A valine on one of the target's strands lies at the heart of this site, flanked by glutamates and next to a helix. The target is the cobalamin biosynthesis protein CbiX from an unclassified Candidatus Riflebacteria, possibly a single domain of it, and the binder is a nanobody. All structures, and all gains, losses and ties described here, were computed rather than measured.

Target sequence: MTTATYSLLVFHGSARETAGNAATSFADKLRSANCQRDFSICFLRGAEPVLDKAIATVIADGHKKLRLIPLFLLPGSHTSEEIPAIVERFRKENPAVEFEVCECLVHSPQFVDFVADQITRD

Starting nanobody: QVQLQESGGGLVQAGGSLRLSCAASGRTDSIKVVGWFRQAPGKEREFVATVYLNFNFSVYADFVKGRFTLSRDNAKNMVYLQMNSLKPEDTAVYYCGAKKRVIFSTSEGKYDYWGQGTQVTVSS

The two are predicted to dock like this:
Amino acid sequence: MTTATYSLLVFHGSARETAGNAATSFADKLRSANCQRDFSICFLRGAEPVLDKAIATVIADGHKKLRLIPLFLLPGSHTSEEIPAIVERFRKENPAVEFEVCECLVHSPQFVDFVADQITRD
Amino acid sequence: QVQLQESGGGLVQAGGSLRLSCAASGRTDSIKVVGWFRQAPGKEREFVATVYLNFNFSVYADFVKGRFTLSRDNAKNMVYLQMNSLKPEDTAVYYCGAKKRVIFSTSEGKYDYWGQGTQVTVSS
């Protein structure tokens, strides 16, 4: 029996309410686009829930497979050090839970295709 | 697909140092994680260290206690395990493994590729 993956969309975050509203609006659009699996949003900083609280909540809800999807364009010290450190701490504390961390958007072939289409469209 | 080959093993006195190398060939752009495991006679293969390549983030087993350090040379598709302050208890065959997905786990079952192993023997 395969356990379904729960996804966390990880935004960089901002104290500005407009950034949080945009993240919520994006999540609503994904639900309308017939996403077949459960997901929620979280932030590294500046808005709630923050990443570590979001992970703790998903684990407490009984999920055994978590996929973190960073919605950052470029890797940086926060994505290269902060996210892995948080995930490793939770892995040590929750050995029955599997964590996957996706790469930043610029590493996605689909994102490259999207940008290329914007460059070349009439 | 991907081939892995360890080197740098050998005989060393207790307190000495060795540097193990893991050379990757084939479709090496698919490798996201490299790890080191070891197996002493009659024992299960055990986790030693892992590097998450795109994060430059490393995890070490507790018994390492700062004695081992991972490093890499991306141009040569090489990952190194610098082993210092070696003890007789470190005697084992050392294996490198690789994963195609960034899964945070120290389980050998999550690795997609393995090398043949290199013997490390630490005499007292």

Numbering is sequential along each chain, with no antibody scheme. Initially, the nanobody's CDR3 paired backbones with target Phe99 and Val101, CDR2 laid two phenylalanines against the helix around target Pro84, and CDR1 reached target Glu103. Each round edited the parent, meaning the best nanobody so far.

## Round 1: positions 102 and 103

Val102→Asn/Ile103→Asn made predicted binding much weaker, leaving no reliable pose. In the parent, CDR3's Val102 had paired backbones with target Val101 and packed against it, while Ile103 rested on target Glu98. Asparagine is polar and less suited to strands, so the pairing may have suffered.

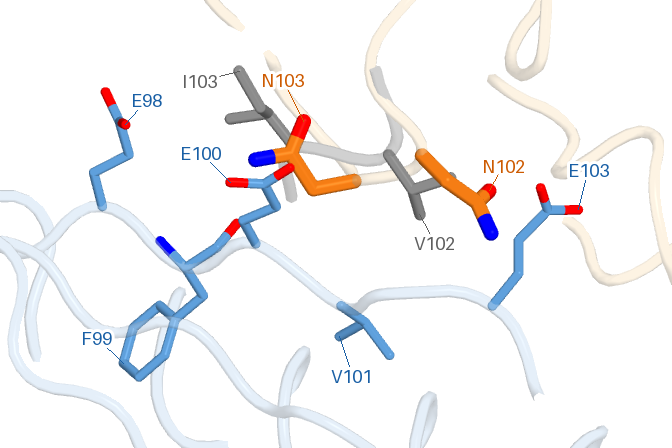
Val102→Asn/Ile103→Asn overlaid on the parent's pose near target Glu98 and Val101, with old side chains gray, new ones orange and target residues blue. Only one of the repeated predictions is pictured each time, with dashes for its possible hydrogen bonds; the discussion ignores those that don't recur across predictions.

## Round 2: positions 101 and 102

The modelled interface deteriorated sharply with Arg101→Asp/Val102→Arg, and no dependable pose emerged. The binder's Arg101 had formed a salt bridge with target Glu100, despite lying near target Arg67. Aspartate could repel that glutamate, while arginine at 102 replaced a compact hydrophobic contact with a long, charged side chain.

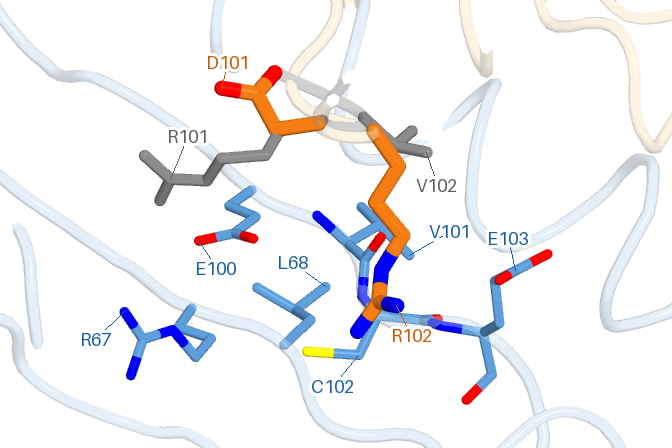
Arg101→Asp/Val102→Arg overlaid on the parent's pose beside target Arg67, Glu100 and Val101.

## Round 3: positions 57 and 104

With Phe57→Trp/Phe104→Thr, predicted binding was far weaker and the pose uncertain. CDR2's Phe57 had covered target Pro84, Ala85 and Glu88; CDR3's Phe104 had sat among target Pro84, Val87, Glu88 and Val101. Threonine may underfill that largely hydrophobic patch, or tryptophan may crowd the helix.

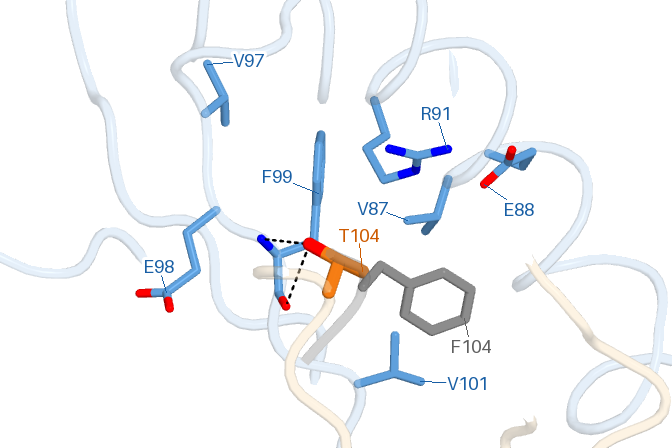
Phe104→Thr among target Val87, Glu88, Phe99 and Val101.

## Round 4: positions 32 and 106

Lys32→Arg/Thr106→Ile improved the modelled interface, and both edits were carried forward. In CDR1, arginine kept lysine's salt bridge to target Glu103 and added packing against it, plausibly through its broad guanidinium group. Position 106 only grazed target Arg91 before and after. Neither edit was tested alone.

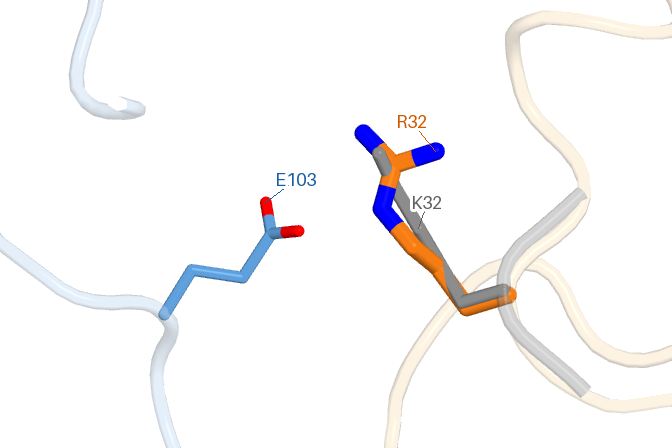
Lys32→Arg beside target Glu103.

## Round 5: positions 103 and 104

Ile103→Phe/Phe104→Ile left predicted binding much weaker, without a trustworthy pose. The swap exchanged the residue lying on target Glu98 with the one wedged between the target's helix and strand. Both stayed hydrophobic, so shape or loop conformation may have mattered, but the contacts offer no explanation.

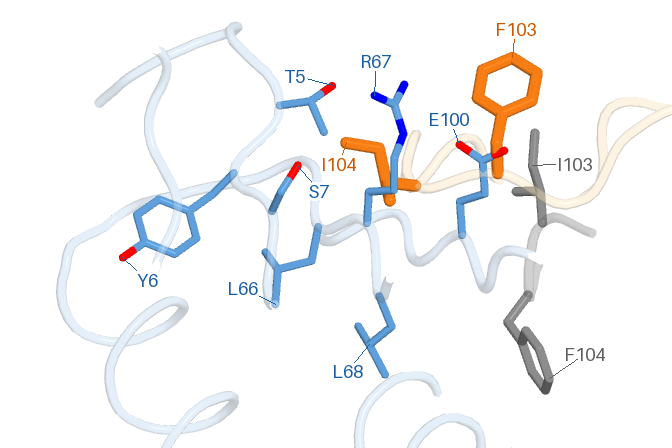
Ile103→Phe/Phe104→Ile overlaid on the parent's pose, with target Leu66, Arg67, Leu68 and Glu100.

## Round 6: positions 57 and 106

Under Phe57→Tyr/Ile106→Gly, the modelled interface deteriorated. Tyrosine still covered target Pro84 and Ala85, but both it and the binder's Phe104 lost their packing on target Glu88. Glycine gave up the faint contact with target Arg91. Either the added hydroxyl or a looser CDR3 could have disturbed the fit along the helix.

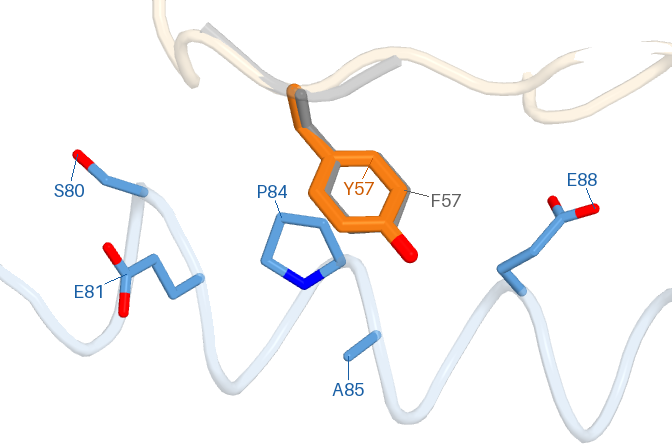
Phe57→Tyr against target Pro84, Ala85 and Glu88.

## Round 7: positions 99 and 104

Predicted binding was stronger with Lys99→Met/Phe104→Ile, which became the parent. Ile104 no longer reached target Pro84 but kept the packing on Val87, Glu88 and Val101 and the backbone bond to Phe99. CDR3 position 99 made no steady target contact in either form, so any effect was probably indirect.

Elsewhere, the binder's Asn56 gained hydrogen bonds to target Ser80 and Glu81, and Asn54 gained packing on target Glu103. The binder's Arg32 lost its packing there, and framework Asp62 lost a salt bridge to target Lys92.

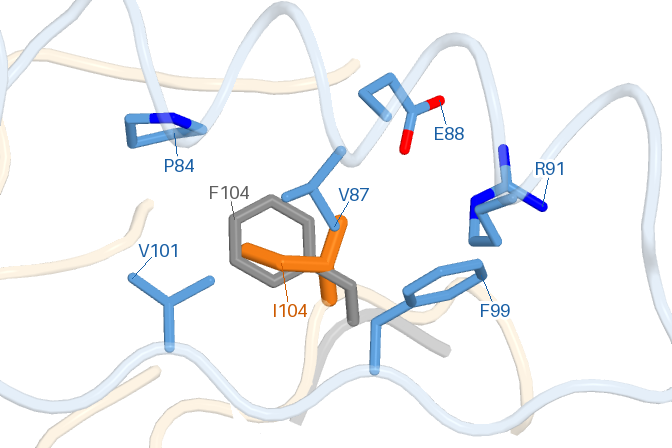
Phe104→Ile among target Pro84, Val87, Glu88 and Val101.

## Round 8: positions 32 and 54

Arg32→His/Asn54→Ser caused a large deterioration in the modelled interface. Serine in CDR2 preserved asparagine's hydrogen bond and packing with target Glu103. Histidine, shorter than arginine and mostly uncharged, only brushed that glutamate, making the lost salt bridge the likelier cause.

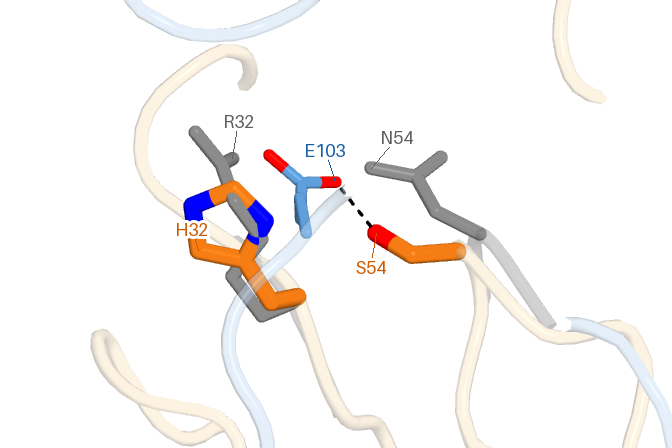
Arg32→His/Asn54→Ser around target Glu103.

## Round 9: positions 104 and 105

After Ile104→Leu/Ser105→Trp, predicted binding was far weaker and no convincing pose remained. Leucine branches differently from isoleucine and may fit less well against target Val87 and Val101. Alternatively, tryptophan may be too bulky where serine had just skimmed target Arg91.

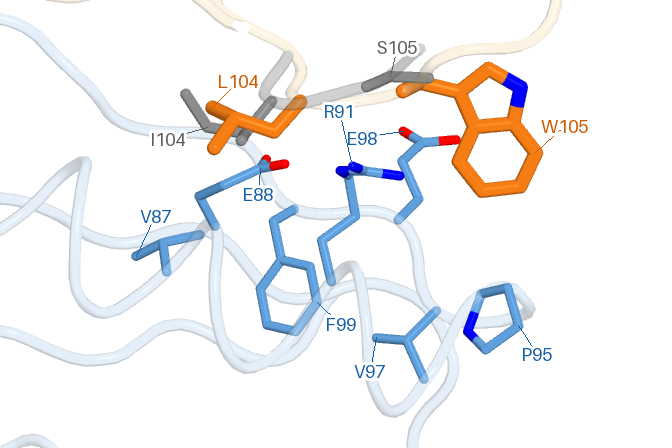
Ile104→Leu/Ser105→Trp near target Val87, Glu88 and Arg91.

## Round 10: positions 54 and 57

The modelled interface deteriorated greatly with Asn54→Tyr/Phe57→Trp. Tyrosine traded the hydrogen bond to target Glu103 for one to the Cys104 backbone and packed on both residues and His107. Tryptophan kept phenylalanine's helix contacts.

Although the binder's Arg32 and Lys110 gained packing, its Asn56 lost the bonds to target Ser80 and Glu81, and its Ile103 came off target Glu98. The larger rings may have displaced the loops.

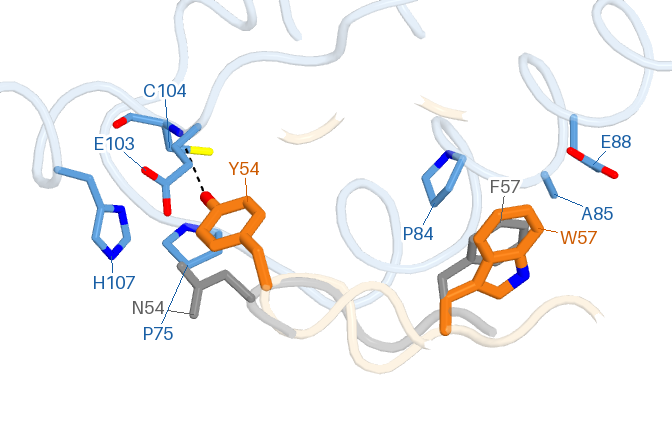
Asn54→Tyr/Phe57→Trp with target Pro84, Glu88, Glu103, Cys104 and His107.

## Round 11: position 103

Ile103→Phe alone made predicted binding stronger and was kept. Isoleucine had packed on target Glu98; the wider ring also covered Glu100, probably lying on the glutamates' aliphatic stems. The binder's Lys110 added packing on target Glu98.

This design differed from the much weaker round 5 variant only by the binder's Met99, suggesting that this residue helps CDR3 accommodate Phe103 with Ile104.

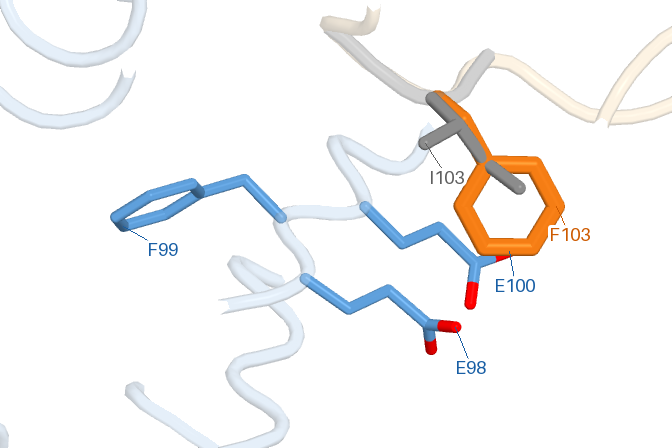
Ile103→Phe over target Glu98, Phe99 and Glu100.

## Round 12: positions 54 and 101

Asn54→Asp/Arg101→Ala gave much weaker predicted binding and an unresolved pose. Aspartate put a negative charge where asparagine had hydrogen-bonded to target Glu103, and alanine removed the salt bridge to target Glu100. Both changes plausibly suit this acidic surface poorly.

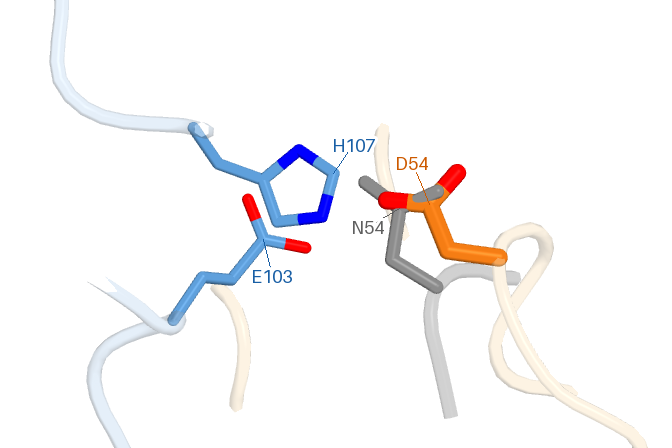
Asn54→Asp overlaid on the parent's pose near target Glu103 and His107.

## Round 13: positions 54 and 105

Predicted binding was essentially unchanged by Asn54→Gly/Ser105→Thr, so the parent stayed. Glycine lost the hydrogen bond and packing with target Glu103 and only grazed target Ser80; the binder's Phe55 also came off Glu103. Threonine, like serine, made only marginal contact with target Arg91.

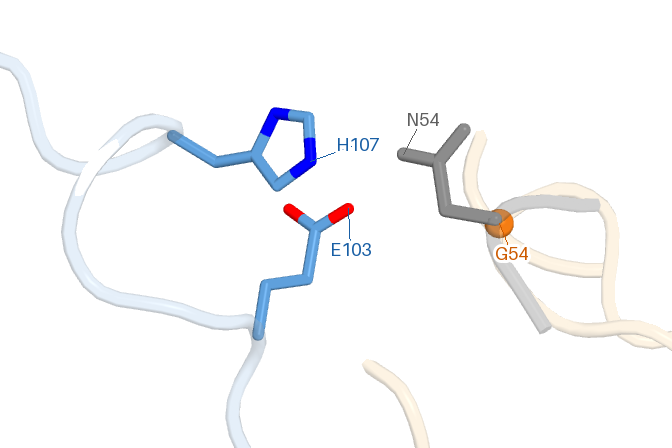
Asn54→Gly near target Glu103 and His107.

## Round 14: positions 103 and 110

With Phe103→Gly/Lys110→Arg, the modelled interface deteriorated severely and the pose became unreliable. Glycine removed the ring covering target Glu98 and Glu100 and probably loosened the paired strand. Arginine retained the charge CDR3's Lys110 had offered target Glu98, making it the less likely cause.

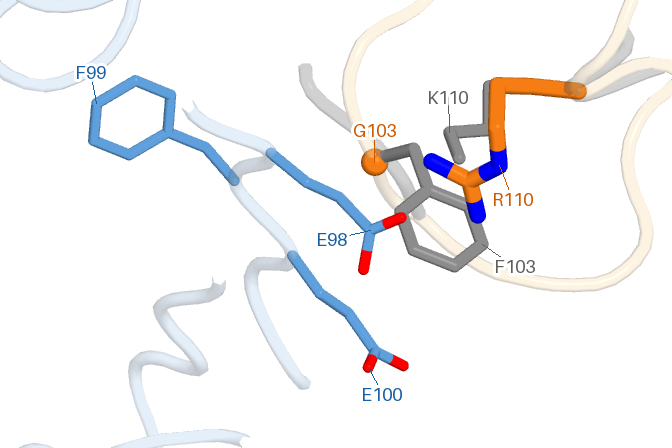
Phe103→Gly/Lys110→Arg overlaid on the parent's pose beside target Glu98, Phe99 and Glu100.

## Round 15: position 54

Asn54→Gly by itself left predicted binding about level, and the parent was retained. Glycine made only glancing contact with target Ser80 and Glu103, so asparagine's hydrogen bond and packing appear dispensable.

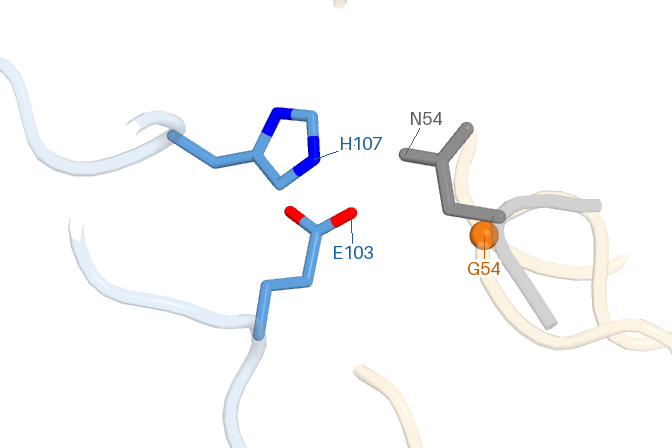
Asn54→Gly with target Glu103 and His107.

## What the target wants

The best design came from round 11 and carried Lys32→Arg/Lys99→Met/Ile103→Phe/Phe104→Ile/Thr106→Ile. Its predicted binding was far stronger than the starting nanobody's, with a confidently modelled interface.

Final nanobody: QVQLQESGGGLVQAGGSLRLSCAASGRTDSIRVVGWFRQAPGKEREFVATVYLNFNFSVYADFVKGRFTLSRDNAKNMVYLQMNSLKPEDTAVYYCGAMKRVFISISEGKYDYWGQGTQVTVSS

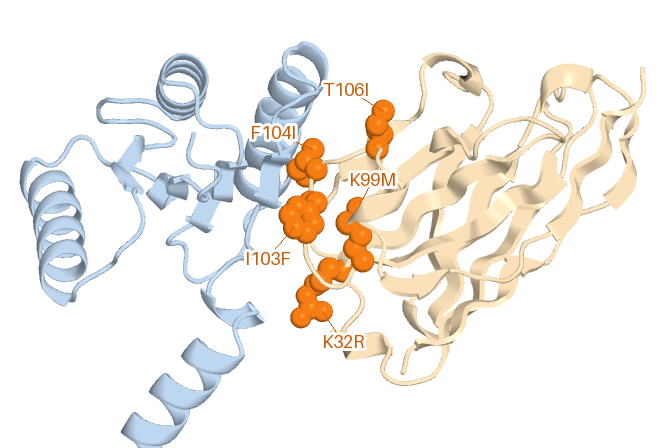
The whole final complex, with the target pale blue, the binder pale orange and side chains differing from the start as orange spheres.

The predictions favor a hydrophobic CDR3 strand paired with target Phe99 and Val101. It carries valine at 102, phenylalanine at 103 over target Glu98 and Glu100, and isoleucine at 104 against target Val87 and Val101, apparently supported by the binder's Met99. Along the target helix, the favored design has Phe55 and Phe57 on Pro84, Asn56 bonded to Glu81, and Ile106 on Arg91.

Positive charges complete the modelled interface: binder Arg32, Arg101 and Lys110 meet target Glu103, Glu100 and Glu98, respectively. Binder position 54 tolerates glycine.

The predictions disfavor losing the salt bridges from 32 or 101, adding acidic residues near the target's glutamates, putting polar residues or glycine at 102–104, and enlarging 54, 57 or 105. These cautions all come from paired edits, so the blame on any single position remains an inference.